User: How can a nanobody grip a surface where small and branched nonpolar side chains lie among charged ones that are costly to strip of water? The site is a largely helical face of YhbY, a ribosome assembly RNA-binding protein from a Bacillota bacterium.

Target: MLSSKARSYLRMMGNELEPVVYIGREGVSEAIISQADGVLETRELVKVRLLPDKGLTARAIAEILAGATGADIVQVVGNNFLLFRASVKKPRIELPAD

Starting nanobody: DVQLVESGGGLVQAGGSLGLSCAASGTIGNTDILGWYRQAPGKQREMVATSLSTDRMIYADSAKGRFTISRDNAKNTVYLQMNSLKPEDTAVYYCNYIPPRSTEPKRFYWGQGTQVTVSS

Folding the sequences together gives this model.
Amino acid sequence: MLSSKARSYLRMMGNELEPVVYIGREGVSEAIISQADGVLETRELVKVRLLPDKGLTARAIAEILAGATGADIVQVVGNNFLLFRASVKKPRIELPAD
Amino acid sequence: DVQLVESGGGLVQAGGSLGLSCAASGTIGNTDILGWYRQAPGKQREMVATSLSTDRMIYADSAKGRFTISRDNAKNTVYLQMNSLKPEDTAVYYCNYIPPRSTEPKRFYWGQGTQVTVSS
């Protein structure tokens, strides 16, 4: 679980990111999980955009995708959310100490 | 490989209640993700409710306040209790399992579906 300091640091980094994963009307799918898993390993901090649709919130989708990929939810704003998962092979983002 | 078998579907009058069950062939852990989706004729499949763990549940807006997802890990079963049913709830309901990261060759499993029909 991310500390408050780490979460704030990651939110600031994420403000400048463009979405790299887009989720459509079908929600979380096998393909989306695989794509997110790959980008989380290479980028660690990933912005995801939920295309507008009734019935599912960005929070709900973020919870499912984070659970499926083992990522932390950094932020949910509108139809965007940020996920973080430290790379096993090539960690890049250094989180501030508590 | 995990197999999912739904049951409990049927015909019910508007305002009625119906309980669905989904039995999984494998062992279900406390943090395994299990859910219910539905698909009406001519529409895309949509999430209804998801159990993220034994004590964390999320619901689509259309289900909040009317439907309750629950699970019994000892029986490898997830349930959907549907109350205050409306004709708009008519659909094939599918059980869904998302395995933990890197434990299964597939990342998404579906059951065969069970039909729910709500008459006006």

Advisor: In principle, it must cover the nonpolar surface while leaving the charges paired or solvated. Structures and outcomes here are computed rather than measured, each effect coming from a comparison of how predicted interfaces score. Each round's substitutions go into the parent, the best design so far. Numbering is sequential along each chain, not an antibody scheme.

User: What does I58Y/R101W do?

Advisor: It ranks worse than the starting design, which remains the parent. In CDR2, I58 lies against target A60 and I64, whereas tyrosine keeps A60 but trades I64 for E63. In CDR3, R101 forms a salt bridge with target D37 and rests on T69 and R85. Tryptophan keeps that packing, adds target G70 and removes a positive charge near R85, but cannot pair with D37. Either lost contact could matter.

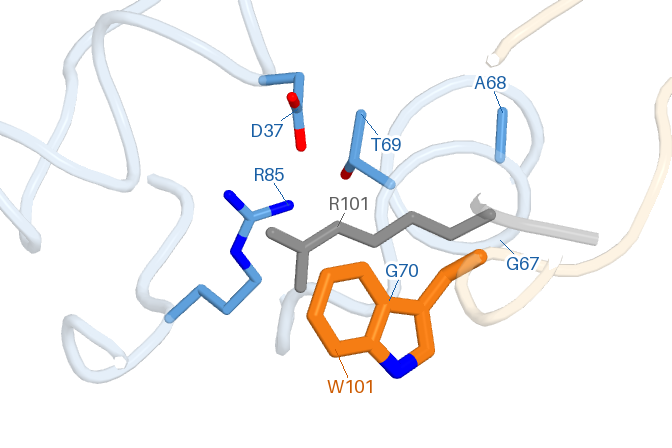
R101W near target D37, T69 and R85, with the old side chain gray, the new one orange and target residues blue. The close-ups each come from a single predicted structure, whose polar contacts are dashed; only those that persist from model to model count as bonds in the text.

User: And R101E/F108L?

Advisor: Predicted binding is far weaker. The variant cannot be placed reliably, so any explanation rests on the parent. Glutamate might suit target R85 but would probably repel D37. Binder F108 covers target V28, S29, E30 and I33, a spread that leucine may be too small to match.

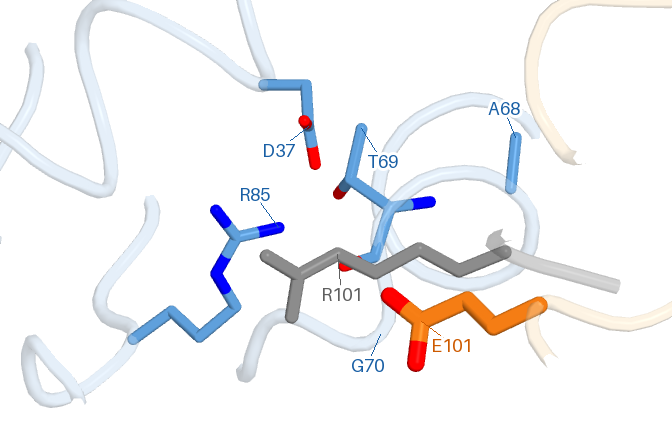
R101E laid onto the parent's pose, beside target D37 and R85.

User: How does R56Y/R101T fare?

Advisor: It scores far below the parent, with no dependable model of the complex. The parent has salt bridges from binder R56 to target E63 and from binder R101 to target D37. Uncharged replacements can make neither, which plausibly explains the drop.

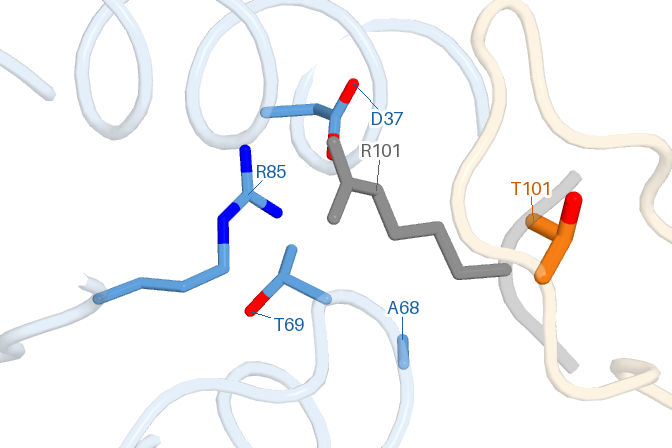
R101T laid onto the parent's pose, near target D37, T69 and R85.

User: What about I58W/R101A?

Advisor: This pair is predicted to be strongly deleterious, and its binding geometry is uncertain. Alanine lacks the reach and charge to engage target D37, while tryptophan may be too bulky where binder I58 meets target A60 and I64.

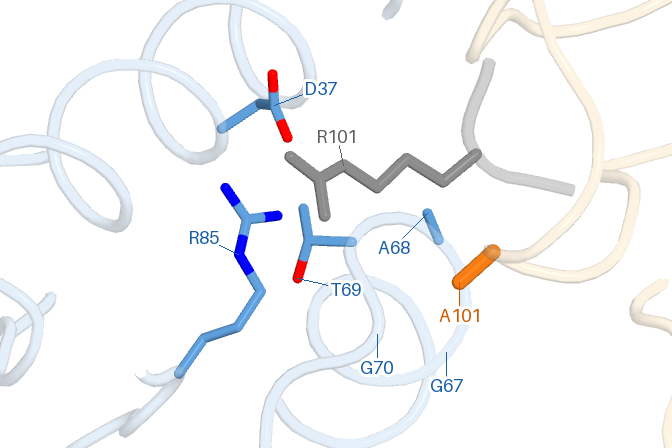
R101A with target D37, A68, T69 and R85.

User: What happens with R56F/I98V?

Advisor: It ranks far worse. The new contacts are unresolved, but phenylalanine cannot reproduce the charge pairing with target E63. In CDR3, I98 sits against target I33 and A68, and valine, one carbon smaller, may fill that nonpolar space less well.

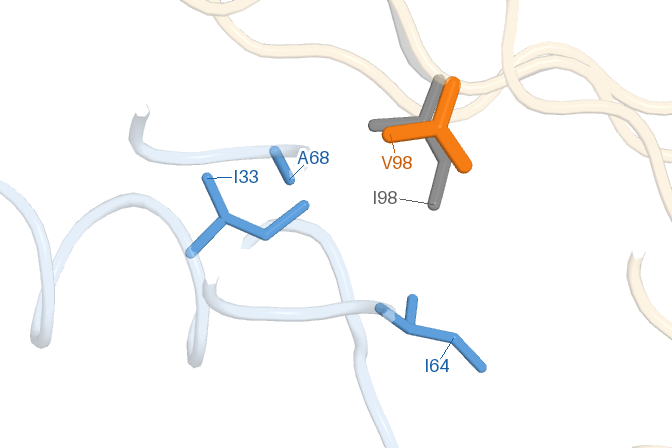
I98V with target I33, I64 and A68.

User: And I58R/R101G?

Advisor: The variant scores far below the parent and has no trustworthy placement. Arginine at binder position 58 would bring charge against nonpolar target A60 and I64. Glycine removes the side chain that pairs with target D37 and may loosen CDR3.

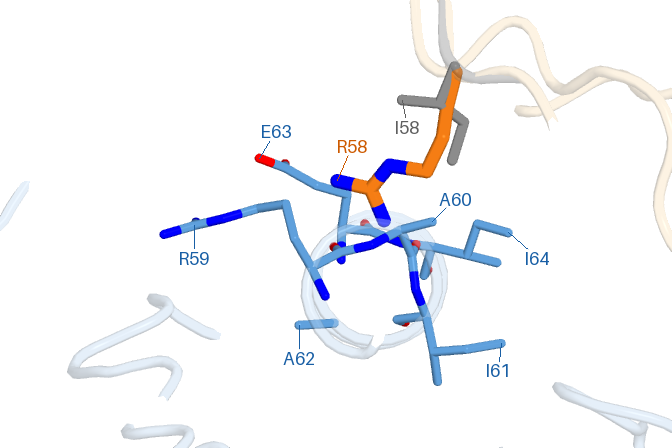
I58R laid onto the parent's pose, near target A60, E63 and I64.

User: How about I98L/R101G?

Advisor: Predicted binding is again far weaker, with the arrangement unclear. Leucine is as nonpolar as isoleucine but branches differently, so it may fit target I33 and A68 less well. However, losing the binder's R101 side chain could suffice to explain the result.

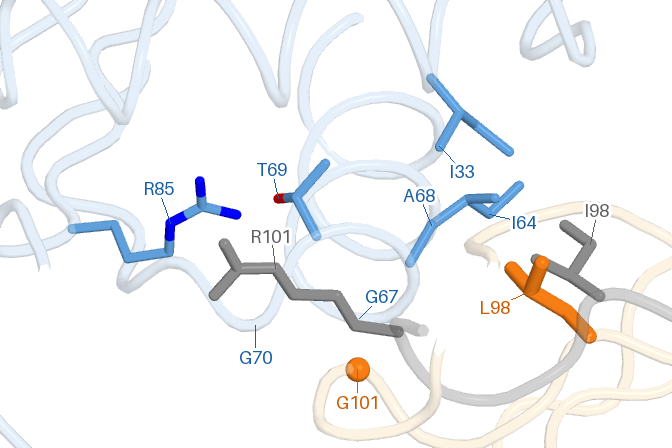
I98L/R101G with target I33, A68, T69 and R85.

User: What does I33Y/T50V give?

Advisor: It ranks far worse, and no reliable complex emerges. The binder's own I33, in CDR1, rests on target G67, while T50 in CDR2 touches target I64. Glycine lets a partner come close to the helix backbone, and tyrosine might obstruct that approach. Valine keeps threonine's shape but gives up its hydroxyl.

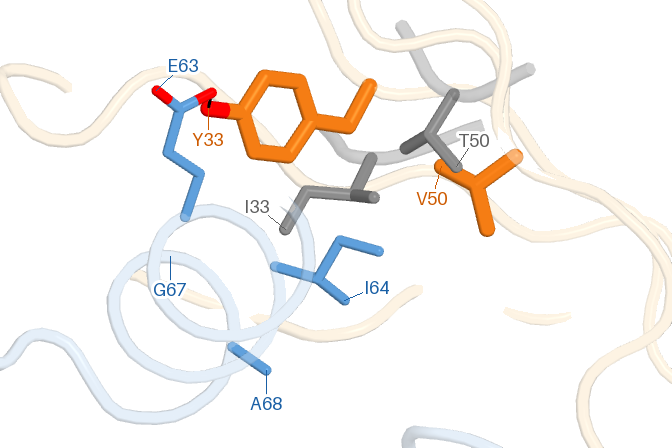
I33Y/T50V with target I64, G67 and A68.

User: And G29S/I33F?

Advisor: This scores below the parent, which is still the starting design. Its placement is also doubtful. Binder G29 in CDR1 has no consistent target contact, though serine could restrict the loop's shape. An aromatic ring may again fit poorly over target G67.

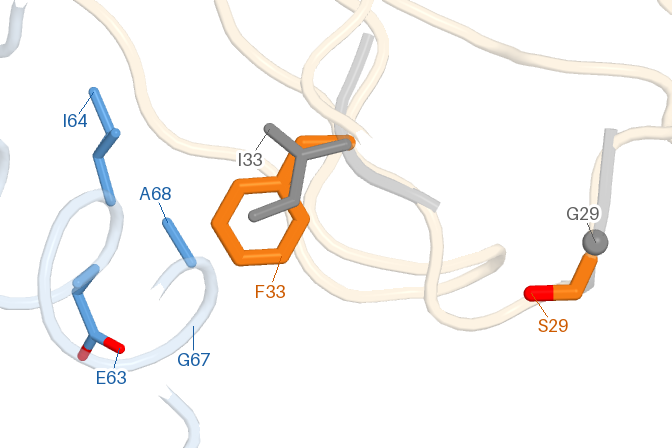
G29S/I33F with target E63, I64 and G67.

User: What comes of T31S/P99K?

Advisor: It ranks better and becomes the parent. Neither binder position, 31 in CDR1 or 99 in CDR3, steadily touches the target before or after, so direct contacts do not explain the gain. Elsewhere, binder I33 and P100 now reach target A68, while binder F108 leaves target V28. Replacing a rigid proline may let CDR3 settle differently, but the two substitutions cannot be separated.

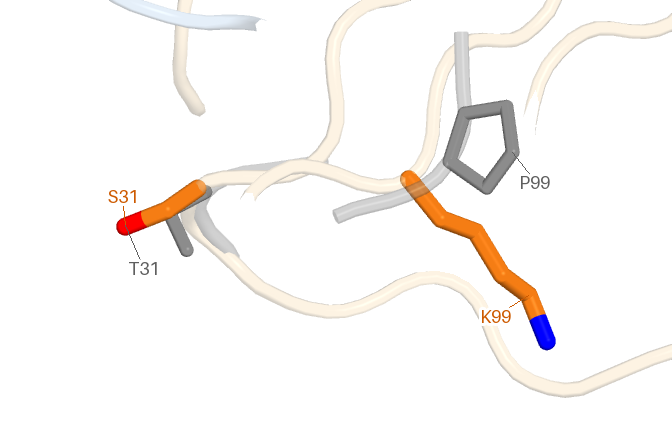
T31S/P99K, with no target residue close enough to be drawn.

User: What about T103S/E104S?

Advisor: The pair is predicted to be neutral and is not carried forward. These CDR3 positions make no lasting target contact in either version, which fits their tolerance of a lost methyl group and a lost charge.

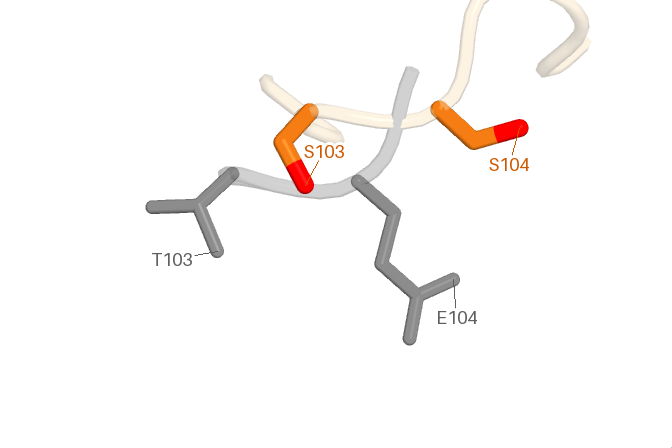
T103S/E104S, with no target residue near enough to show.

User: How does I58V/F108S compare?

Advisor: Predicted binding is weaker. Binder V58 retains target A60 but no longer reaches I64. Binder S108 touches target E30 and makes a backbone hydrogen bond with it, yet gives up the ring's contacts with S29 and I33. The new bond apparently does not repay the packing lost across both positions.

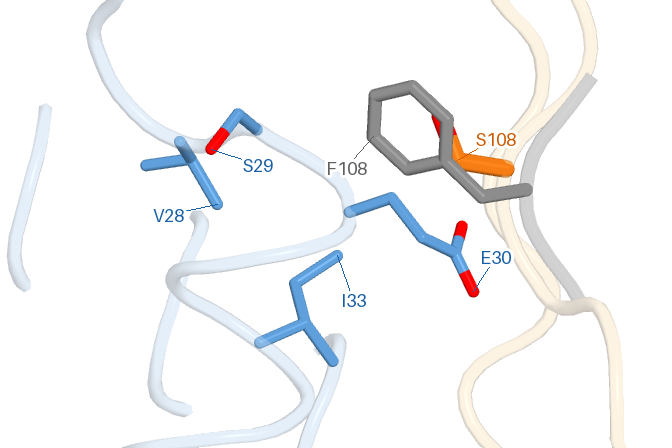
F108S with target V28, S29, E30 and I33.

User: And L52I/I98T?

Advisor: It scores below the parent. In CDR2, I52 meets target E63 and I64 just as leucine does. Binder T98, smaller and more polar than isoleucine, loses target I33 and only grazes A68, making it the likelier cause. Elsewhere, binder I58 picks up target E63, and binder F108 loses target S29.

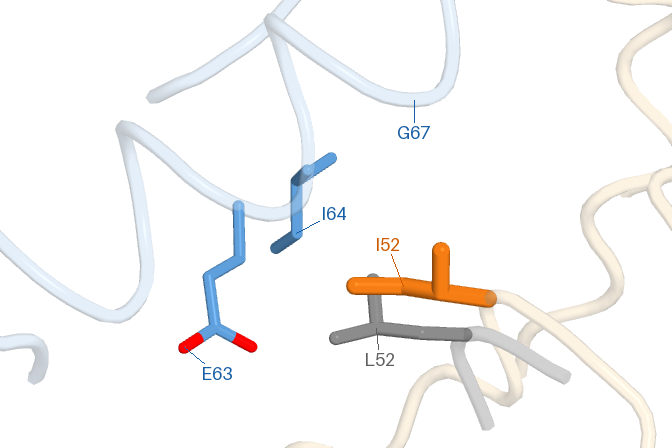
L52I with target E63, I64 and G67.

User: What does I33F/R107T do?

Advisor: It is predicted to be strongly deleterious. In this parent, R107 in CDR3 forms a salt bridge with target D37 and a hydrogen bond to the A68 backbone, whereas threonine scarcely reaches A68. Binder F33 keeps target G67 but exchanges A68 for E63 and I64. The nanobody shifts, separating its I98 from target I33 and its P100 from target A68. Either the added bulk or the lost polar anchor could drive that movement.

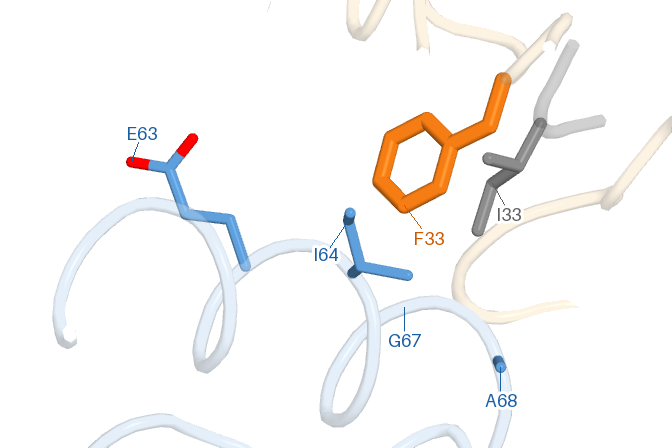
I33F with target E63, I64, G67 and A68.

User: How about I98V/F108Y?

Advisor: It ranks worse. Binder V98 still touches target I33 and A68, and binder Y108 keeps target S29, E30 and I33 while adding a hydrogen bond to the V28 backbone. The contacts do not explain the decline, though looser packing or the cost of desolvating a hydroxyl might.

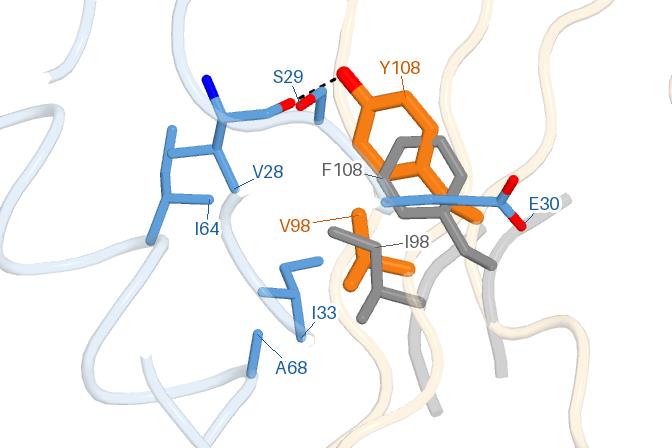
I98V/F108Y with target V28, E30, I33 and A68.

User: And E104S/K106F?

Advisor: Predicted binding is stronger, and this becomes the parent. In CDR3, K106 only brushes target E30, whereas phenylalanine lies across E30, I33 and S34. Binder R101 also takes over the salt bridge with target D37 from binder R107 and gains packing against target R85. Binder position 104 has no steady contact either way, and E104S is part of the earlier neutral pair, so the ring covering the helix is the likelier source of the gain.

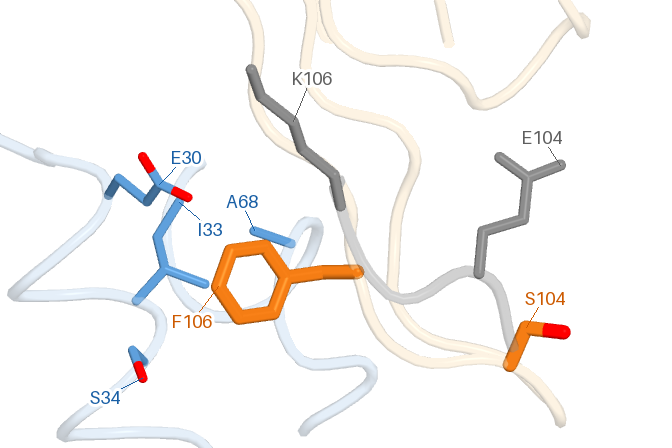
E104S/K106F near target E30, I33 and S34, with the old binder laid onto the new pose.

User: What happens with T103R/F106K?

Advisor: It scores below the parent, which is retained. Binder position 103 makes no stable contact as either residue, and the restored lysine again hardly meets target E30. Binder R107 regains target D37 and binder F108 regains target V28, but framework D61 loses its packing and backbone hydrogen bond with target G55. This supports a role for F106, although T103R could contribute.

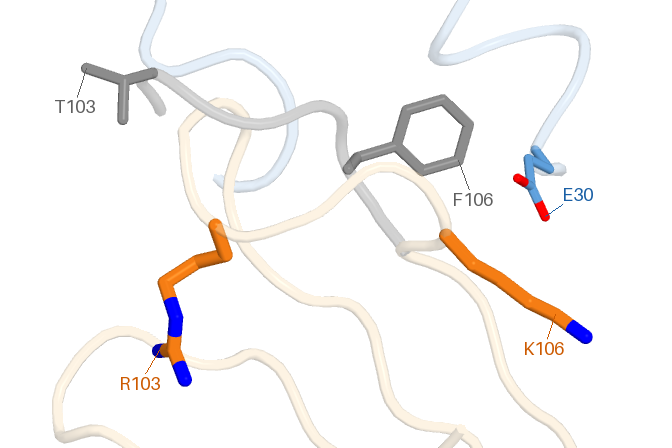
T103R/F106K near target E30, with the old binder laid onto the new pose.

User: Which design is best overall?

Advisor: The one carrying T31S/P99K/E104S/K106F, which ranks far better than the start and has a confidently predicted interface.

Its sequence: DVQLVESGGGLVQAGGSLGLSCAASGTIGNSDILGWYRQAPGKQREMVATSLSTDRMIYADSAKGRFTISRDNAKNTVYLQMNSLKPEDTAVYYCNYIKPRSTSPFRFYWGQGTQVTVSS

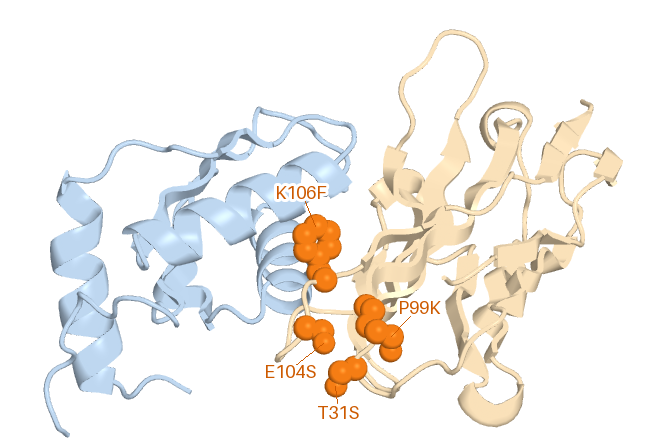
The whole final complex, with the target pale blue, the binder pale orange and the side chains that differ from the start as orange spheres.

User: What does this target want from a binder?

Advisor: The predictions favor well-fitted nonpolar side chains on its helices. Binder I98, F106 and F108 gather around target I33, with both rings extending over E30. Binder I33 and P100 cover target A68, the isoleucine also lying on G67. Binder T50, L52 and I58 surround target I64. From the framework, M47 meets target L56, and D61 bonds backbone to backbone with target G55.

They also favor arginines opposite the target's acids: binder R56 for E63, and binder R101 or R107 for D37, with a hydrogen bond to the target's A68 backbone nearby.

In the binder, they disfavor replacing those arginines, putting aromatic rings at 33, changing the size or charge of I58, and exchanging I98 or F108 even for close relatives. Every round combines substitutions, so these preferences are inferences about individual positions, and real binding remains unknown.